User: The target is a prophage protein with this sequence: MTIWLTQAEADALLAMEKHRVDEQRWSLPDMGGGIVVPLVSADGDEAFHIDISRGRINLAKGKIQNRARTTMVLARIDFGGPPHRNPDDEEIACPHVHLYREGYGDRWAFPISPEVFTQPTDHWQTLVDFMRFCNVTRPPEFDRGLFT

The starting design is a 72-residue minibinder: QELSEEETEERIFQRLKELNPNVTREEFDKILEIFKEFLKAQGMEGSLKGEKAVQDPLVIPILPALLRKLNQ

Computed backbone of the complex, before any changes:
């Protein structure tokens, strides 16, 4: 068994339709907090997670990521933090999106598209856009009202 | 010799269809134009030409996302 995904596998998992696993309501994290929300593919055969965390010191800092098969980060959006240095030494400004690349894990970051992430300073809208990006069609229920 | 822009775009469409079988040519043309405008704004004009573009990491995850937004 490989310890990584081929690029074709990662692309398929990112595109795969994902649903909440139950009707639990989730509280979005406060400063320094995080939650891990399980998801399942529409056909029930693949497991995913959405991880949401907030910075401990900087109110604006946080990340949202999607993992497949417990450990494989498919995508992550980082906001409110420093630029990321890619394996080719190019720096990508925050906010940016990390995408799985075979041989690199989640080490590659890319500029965000304004057509996909329409309000990157609005943390709720960014979560909604990120879930759409990951093809979450039946998203978990979240309590809104978190600060931005 | 690199693929032409037209050949590259056709291959990208076929890859998108592998992940999104119901995509139409019309939908593809719309999202491709949006993606090209994004590339231009990033100083990456011409990135959708050649064999590397068919496998470009921005193309494959982003085009399905644009398709989902178009169909919402």
């Amino acid at each position: 068994m490989t310890i990584w995904l081929t690029q074709a596998e990662a692309d398929a998992l990112l595109a795969m339709e994902k649903h909440r696993v139950d009707e639990q309501r989730w509280s979005l994290p406060d400063m320094g907090g995080g939650i891990v929300v399980p998801l399942v593919s529409a056909d029930g055969d693949e497991a995913f997670h959405i991880d949401i965390s907030r910075g401990r010191i900087n109110l604006a800092k946080g990340k949202i990521q999607n993992r497949a098969r417990t450990t494989m980060v498919l995508a992550r959006i980082d906001f409110g933090g420093p630029p990321h240095r890619n394996p080719d030494d190019e720096e990508i400004a925050c906010p940016h999106v990390h995408l799985y690349r075979e041989g690199y894990g989640d080490r590659w970051a890319f500029p965000i598209s304004p057509e996909v992430f329409t309000q990157p300073t609005d943390h709720w809208q960014t979560l909604v856009d990120f879930m759409r990006f990951c093809n979450v069609t039946r998203p978990p229920e979240f309590d809104r009202g978190l600060f931005t | 010799q690199e693929l032409s822009e037209e050949e590259t775009e056709e291959r990208i469409f076929q890859r998108l269809k592998e992940l999104n079988p119901n995509v139409t040519r019309e939908e593809f043309d719309k999202i491709l134009e949006i993606f090209k405008e994004f590339l231009k704004a990033q100083g990456m004009e011409g990135s959708l030409k050649g064999e590397k573009a068919v496998q470009d990491p921005l193309v494959i995850p982003i085009l399905p996302a644009l398709l989902r937004k178009l169909n919402q």

Where does it sit?

Expert: It covers target helix residues Asp11, Ala12, Arg132 and Phe133, along with Leu99, Arg101 and the stretch from Phe110 to Val116. The binder's fourth helix supplies most contacts, helped by the preceding loop and the first two helices. All structures and effects here are computed, not measured, with each effect resting on a model's assessment of the predicted interface.

User: What do the binder mutations Q55N and L58F do?

Expert: Predicted affinity rises, and this mutant becomes the running best. In helix 4, Phe58 lies against target Phe110 as leucine did, perhaps gaining from an aromatic pairing. Asn55 in helix 3 only grazes target Gln7. Their contributions aren't separated here.

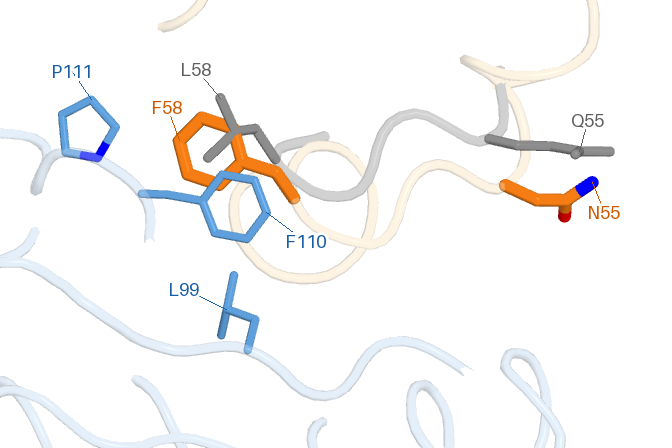
L58F and Q55N near target Leu99, Phe110 and Pro111, with old side chains gray, new ones orange and target residues blue. Throughout, dashed lines are the polar contacts of just the one model drawn; the discussion ignores those that don't recur across predictions.

User: And R15N with I34R?

Expert: Predicted binding is far weaker, and no reliable pose emerges. Arg15 had paired with target Asp11, and Ile34 had rested on target Glu115. Either loss could matter.

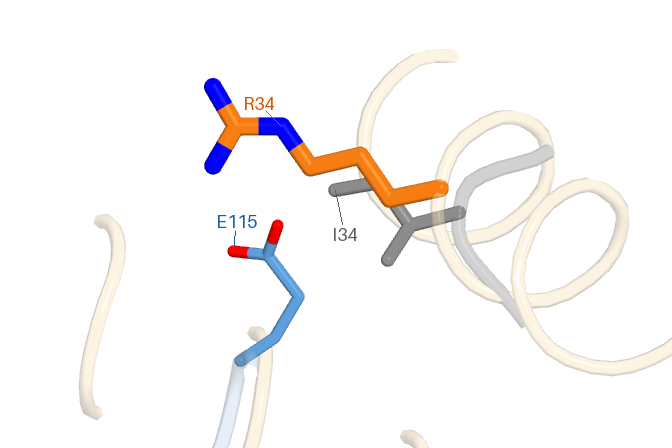
I34R beside target Glu115.

User: What about Q42E?

Expert: The modelled interface improves greatly, and the mutation is kept. Glu42 in helix 2 sits against target Pro111 just as glutamine did, and binder Met44 now joins it. That modest change doesn't fully explain so large a gain.

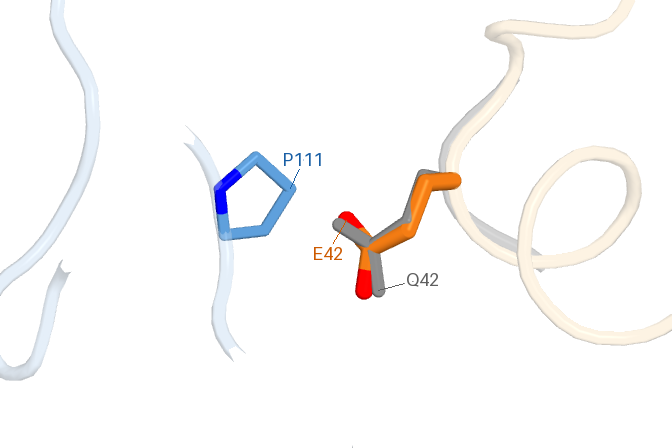
Q42E beside target Pro111.

User: How do N22K and P64L fare?

Expert: The pair is predicted to be beneficial and joins the running best. Loop residue 22 makes no lasting target contact either way, while Leu64 brushes target Ala15. Binder Asp56 gains a salt bridge to target Arg101, and binder Phe58 reaches target Pro111. Removing a proline may let helix 4 settle differently, though neither mutation is tested alone.

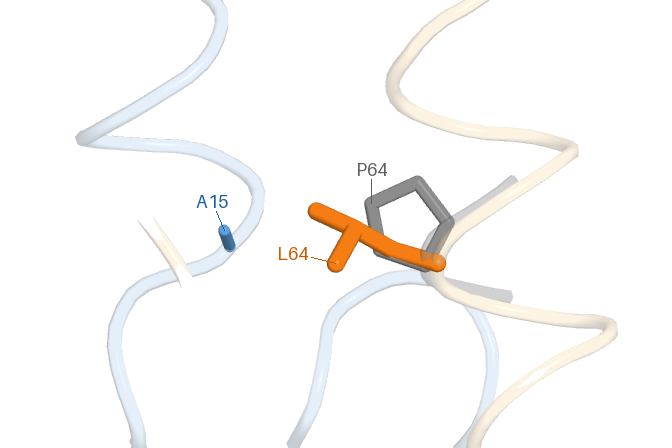
P64L beside target Ala15.

User: What happens with F58D?

Expert: Predicted affinity falls sharply, and the binder can't be placed with confidence. Its Phe58 ring had covered target Phe110 and Pro111, a nonpolar patch where burying a carboxylate is probably costly.

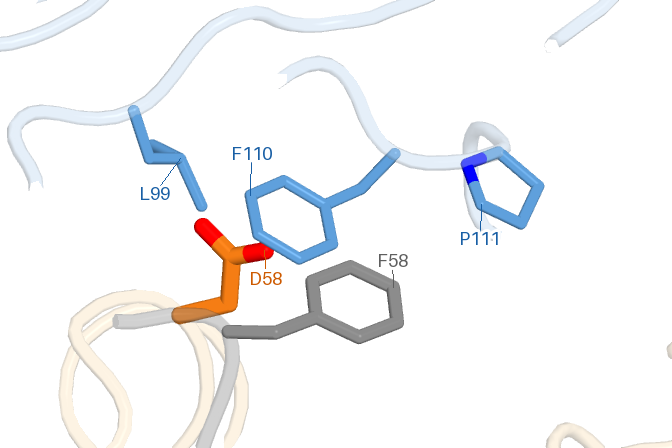
F58D, laid onto the earlier design's pose, near target Leu99, Phe110 and Pro111.

User: R15W and R68M?

Expert: Together they are predicted to be very damaging. Trp15 trades the salt bridge to target Asp11 for a hydrogen bond and packing. Met68 stays against target Asn135 but can't replace arginine's hydrogen bonds to the target backbone at Arg132 and Phe133. Either arginine may be the important one.

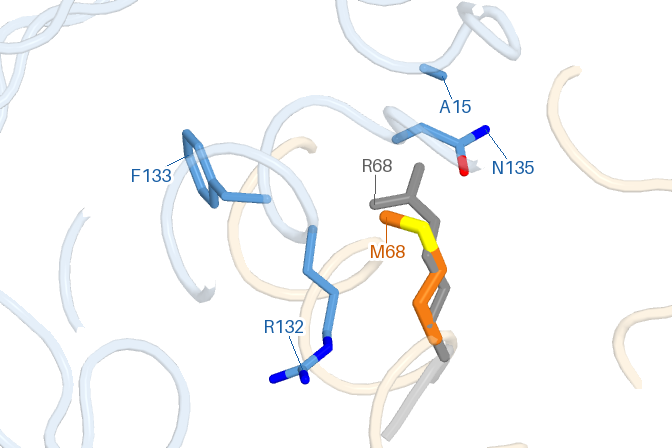
R68M near target Arg132, Phe133 and Asn135.

User: What do D56N and K69T do?

Expert: They are predicted to be neutral, so the running best stands. Asn56 gives up the salt bridge to target Arg101. Thr69 only skims target Glu115, where lysine made a salt bridge and a backbone hydrogen bond. Both charge pairs appear dispensable.

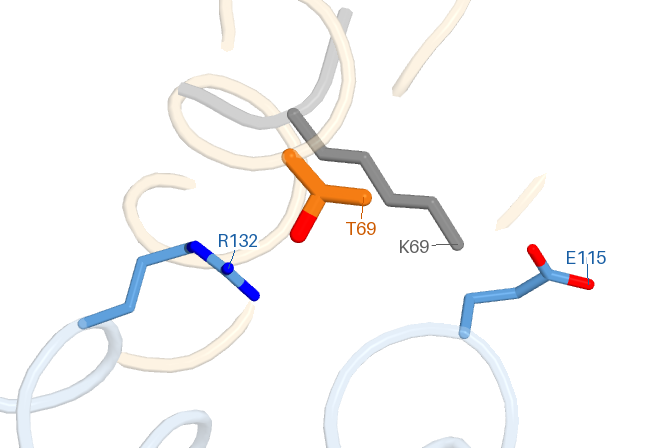
K69T near target Glu115 and Arg132.

User: And P57L with F58L?

Expert: The modelled interface deteriorates badly. Loop residue 57 leaves target Arg101 and Phe110 for target Gln7, while Leu58 keeps target Phe110 but loses Pro111. Proline's rigidity and the broad ring may both help seat this region.

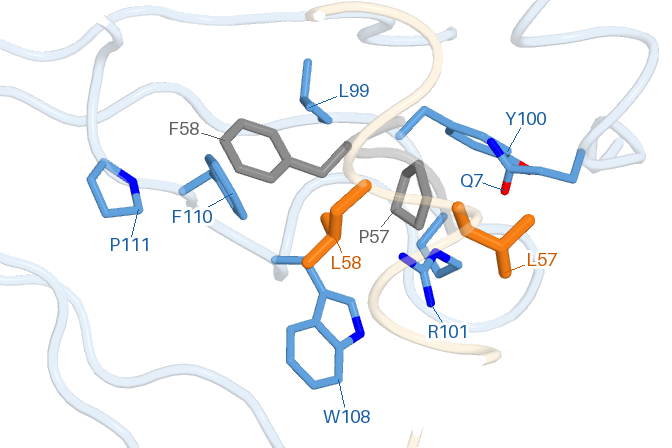
P57L and F58L near target Gln7, Arg101, Phe110 and Pro111.

User: What about K69H?

Expert: Predicted binding is weaker. His69 lies against target Val116 and Arg132 instead of bonding to Glu115. The threonine mutant loses those bonds without harm, so the ring's fit is a likelier cause.

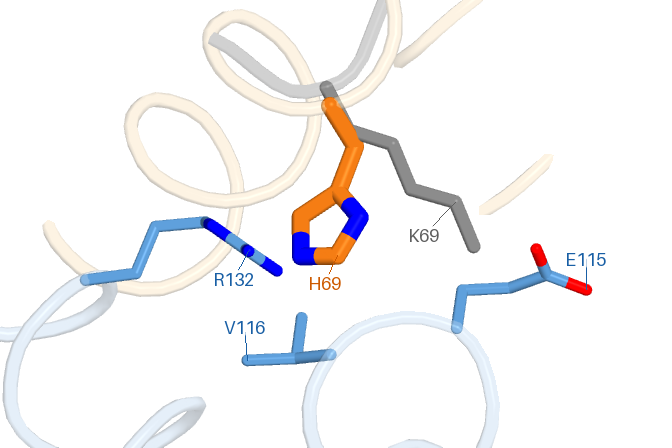
K69H near target Glu115, Val116 and Arg132.

User: How does P61I fare?

Expert: It is predicted to be tolerated, but isn't carried forward. Ile61 in helix 4 keeps proline's contacts with target Leu14 and Phe133 and adds Asp11 and Leu99. Neighbouring binder residues lose some packing, which may offset the gain.

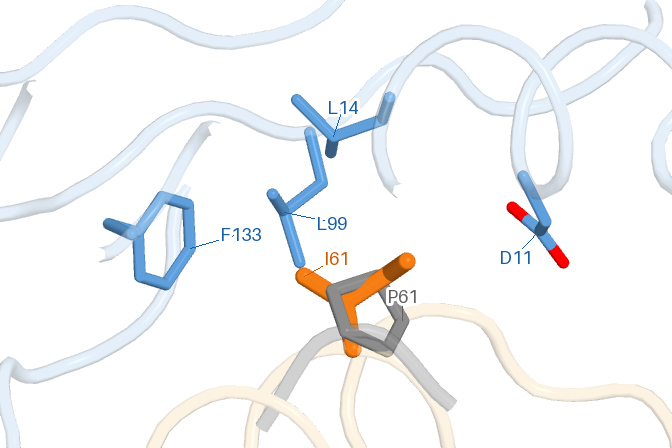
P61I among target Asp11, Leu14, Leu99 and Phe133.

User: I62T and L66I?

Expert: Predicted affinity is essentially unchanged, and the running best stays. Ile62 had rested on target Phe133 and Leu66 on target Glu115. Their replacements make only glancing contact, suggesting that close packing matters little at these helix 4 positions.

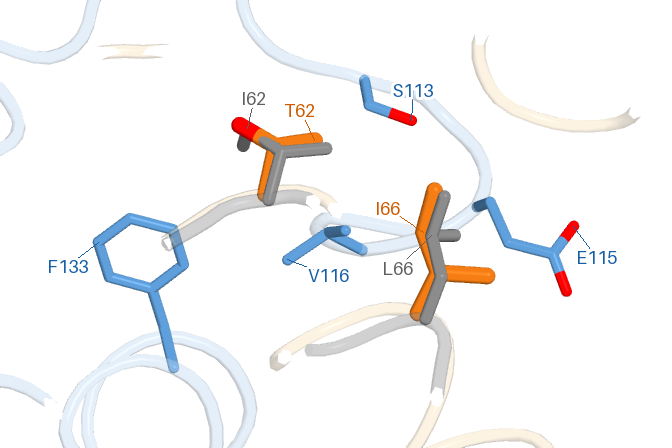
I62T and L66I near target Ser113, Glu115, Val116 and Phe133.

User: What does D56F do?

Expert: Predicted affinity falls. Phe56 leans on target Arg101 and Phe110 in place of the salt bridge. Since the asparagine mutant manages without that bridge, a bulky nonpolar ring may simply suit this loop poorly.

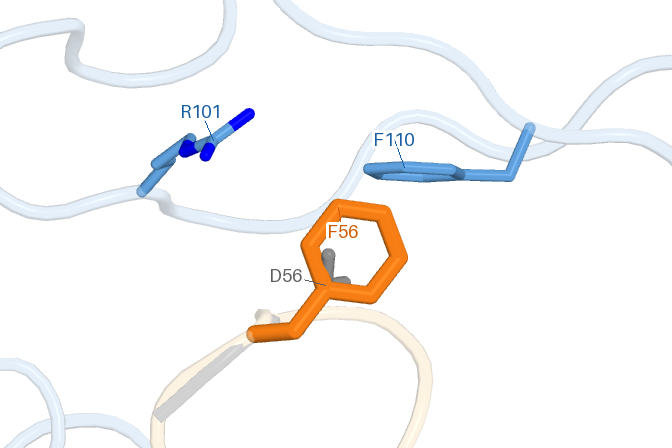
D56F beside target Arg101 and Phe110.

User: And D56Q?

Expert: This mutation is predicted to be neutral and isn't kept. Gln56 hydrogen-bonds to target Arg101, which suggests that an uncharged polar group can stand in for aspartate.

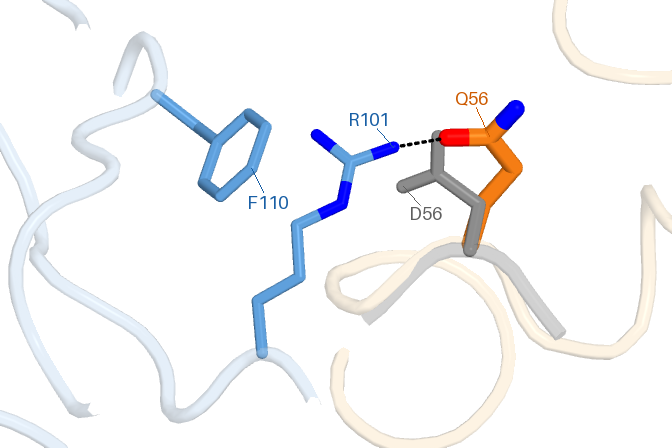
D56Q beside target Arg101 and Phe110.

User: What about R15V with F38I?

Expert: Predicted binding is much weaker. Val15 loses arginine's link to target Asp11. In helix 2, Phe38 had spanned the target loop from Pro111 to Pro114, whereas isoleucine meets only Ser113 and Glu115 of that loop. Reduced coverage is a plausible cause, but the two effects can't be separated.

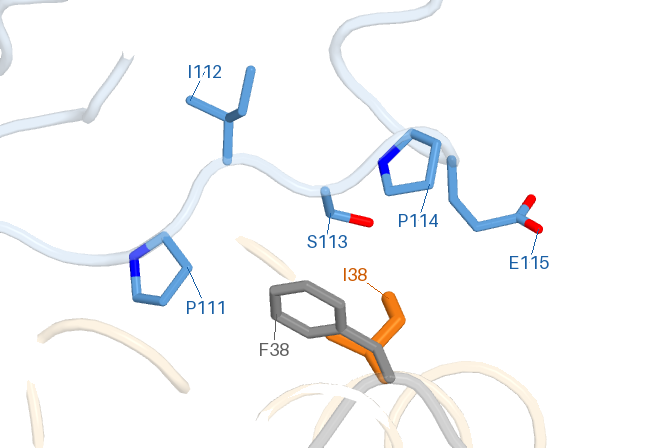
F38I along the target loop from Pro111 to Glu115.

User: How does D56Q fare alongside P57Y?

Expert: The combination is predicted to be strongly deleterious. Tyr57 keeps target Arg101 but loses Phe110, and Gln56 no longer holds a target contact. Because D56Q alone is neutral, replacing the proline is the likely cause, perhaps through a change in loop shape.

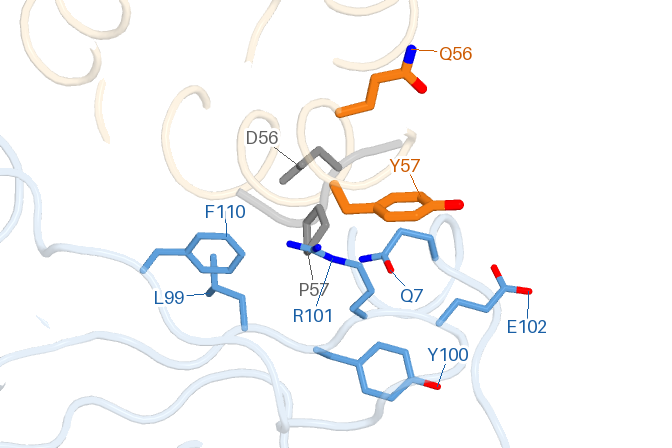
D56Q and P57Y near target Arg101 and Phe110.

User: E42N?

Expert: The modelled interface holds about level, and the running best keeps Glu42. Asn42 also sits on target Pro111, so negative charge seems unnecessary. The contacts don't explain why glutamine does worse than both.

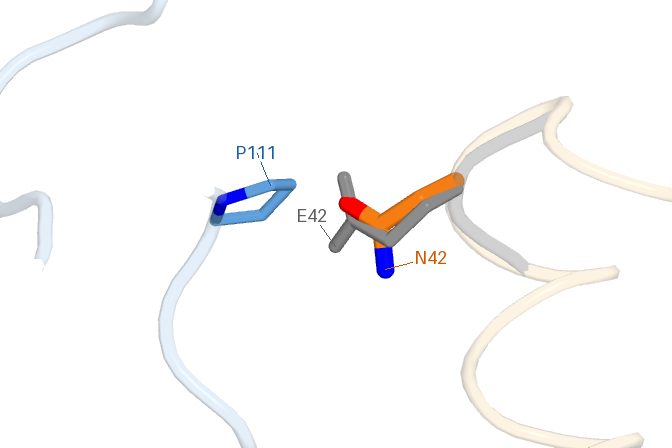
E42N beside target Pro111.

User: What happens with E42R and D56T?

Expert: Predicted affinity falls steeply. Arg42 still meets target Pro111, while Thr56 lets go of target Arg101, and binder Arg15 loses its salt bridge to target Asp11. A long cation at 42 or a branched residue in the loop could be responsible.

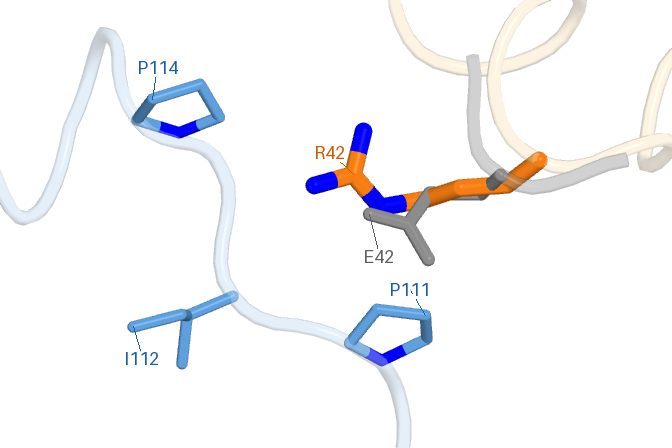
E42R near target Pro111, Ile112 and Pro114.

User: And F58A with L64W?

Expert: This mutant is predicted to be highly damaging. Ala58 retains target Phe110 but not Pro111, while Trp64 packs against target Ala15 and hydrogen-bonds to its backbone. Losing the binder's Phe58 ring fits the earlier results, although tryptophan may contribute.

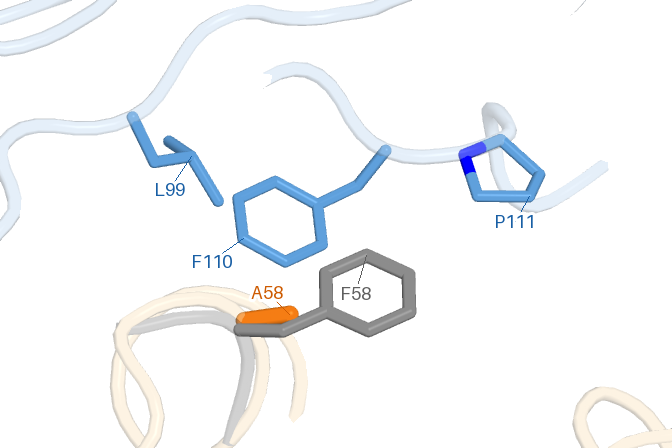
F58A near target Leu99, Phe110 and Pro111.

User: What about F58I and P61V?

Expert: The modelled interface deteriorates severely. Ile58 meets target Leu99 and Phe110 but loses Pro111, and binder Pro57 slips off target Arg101 and Phe110. Val61 keeps target Leu14 and Phe133 and adds Leu99. Since the similar isoleucine is tolerated at 61, F58I is the likelier cause.

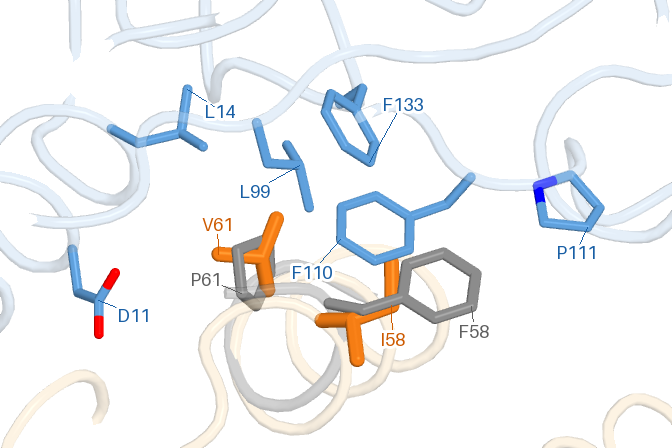
F58I and P61V near target Leu14, Leu99, Phe110, Pro111 and Phe133.

User: Which design is best overall?

Expert: The one carrying N22K, Q42E, Q55N, L58F and P64L. Its interface is confidently modelled, and its predicted binding is far stronger than the starting design's.

Its sequence is: QELSEEETEERIFQRLKELNPKVTREEFDKILEIFKEFLKAEGMEGSLKGEKAVNDPFVIPILLALLRKLNQ

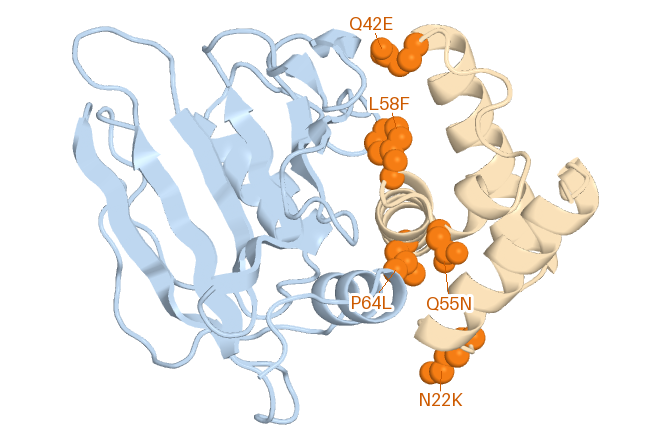
The whole final complex, with the target pale blue, the binder pale orange and side chains that differ from the start as orange spheres.

User: What does this target want from a binder?

Expert: The predictions chiefly favor covering target Phe110 and Pro111 with binder Phe58, preceded by a rigid Pro57. Every mutant that removes either does far worse, though only F58D is tested alone. Binder position 42 does best with glutamate or asparagine, and position 56 accepts aspartate or a polar amide facing target Arg101. Nonpolar proline or isoleucine at 61 suits target Leu14 and Phe133.

On the less certain evidence of paired mutations, they also favor keeping binder Phe38 along the target's Pro111 loop, binder Arg15 opposite target Asp11, and binder Arg68 bonded to the target backbone. Binder positions 62 and 66 appear more forgiving.

In the binder, the predictions disfavor aspartate or a smaller aliphatic residue at 58, phenylalanine at 56, histidine at 69, and Arg42 combined with Thr56.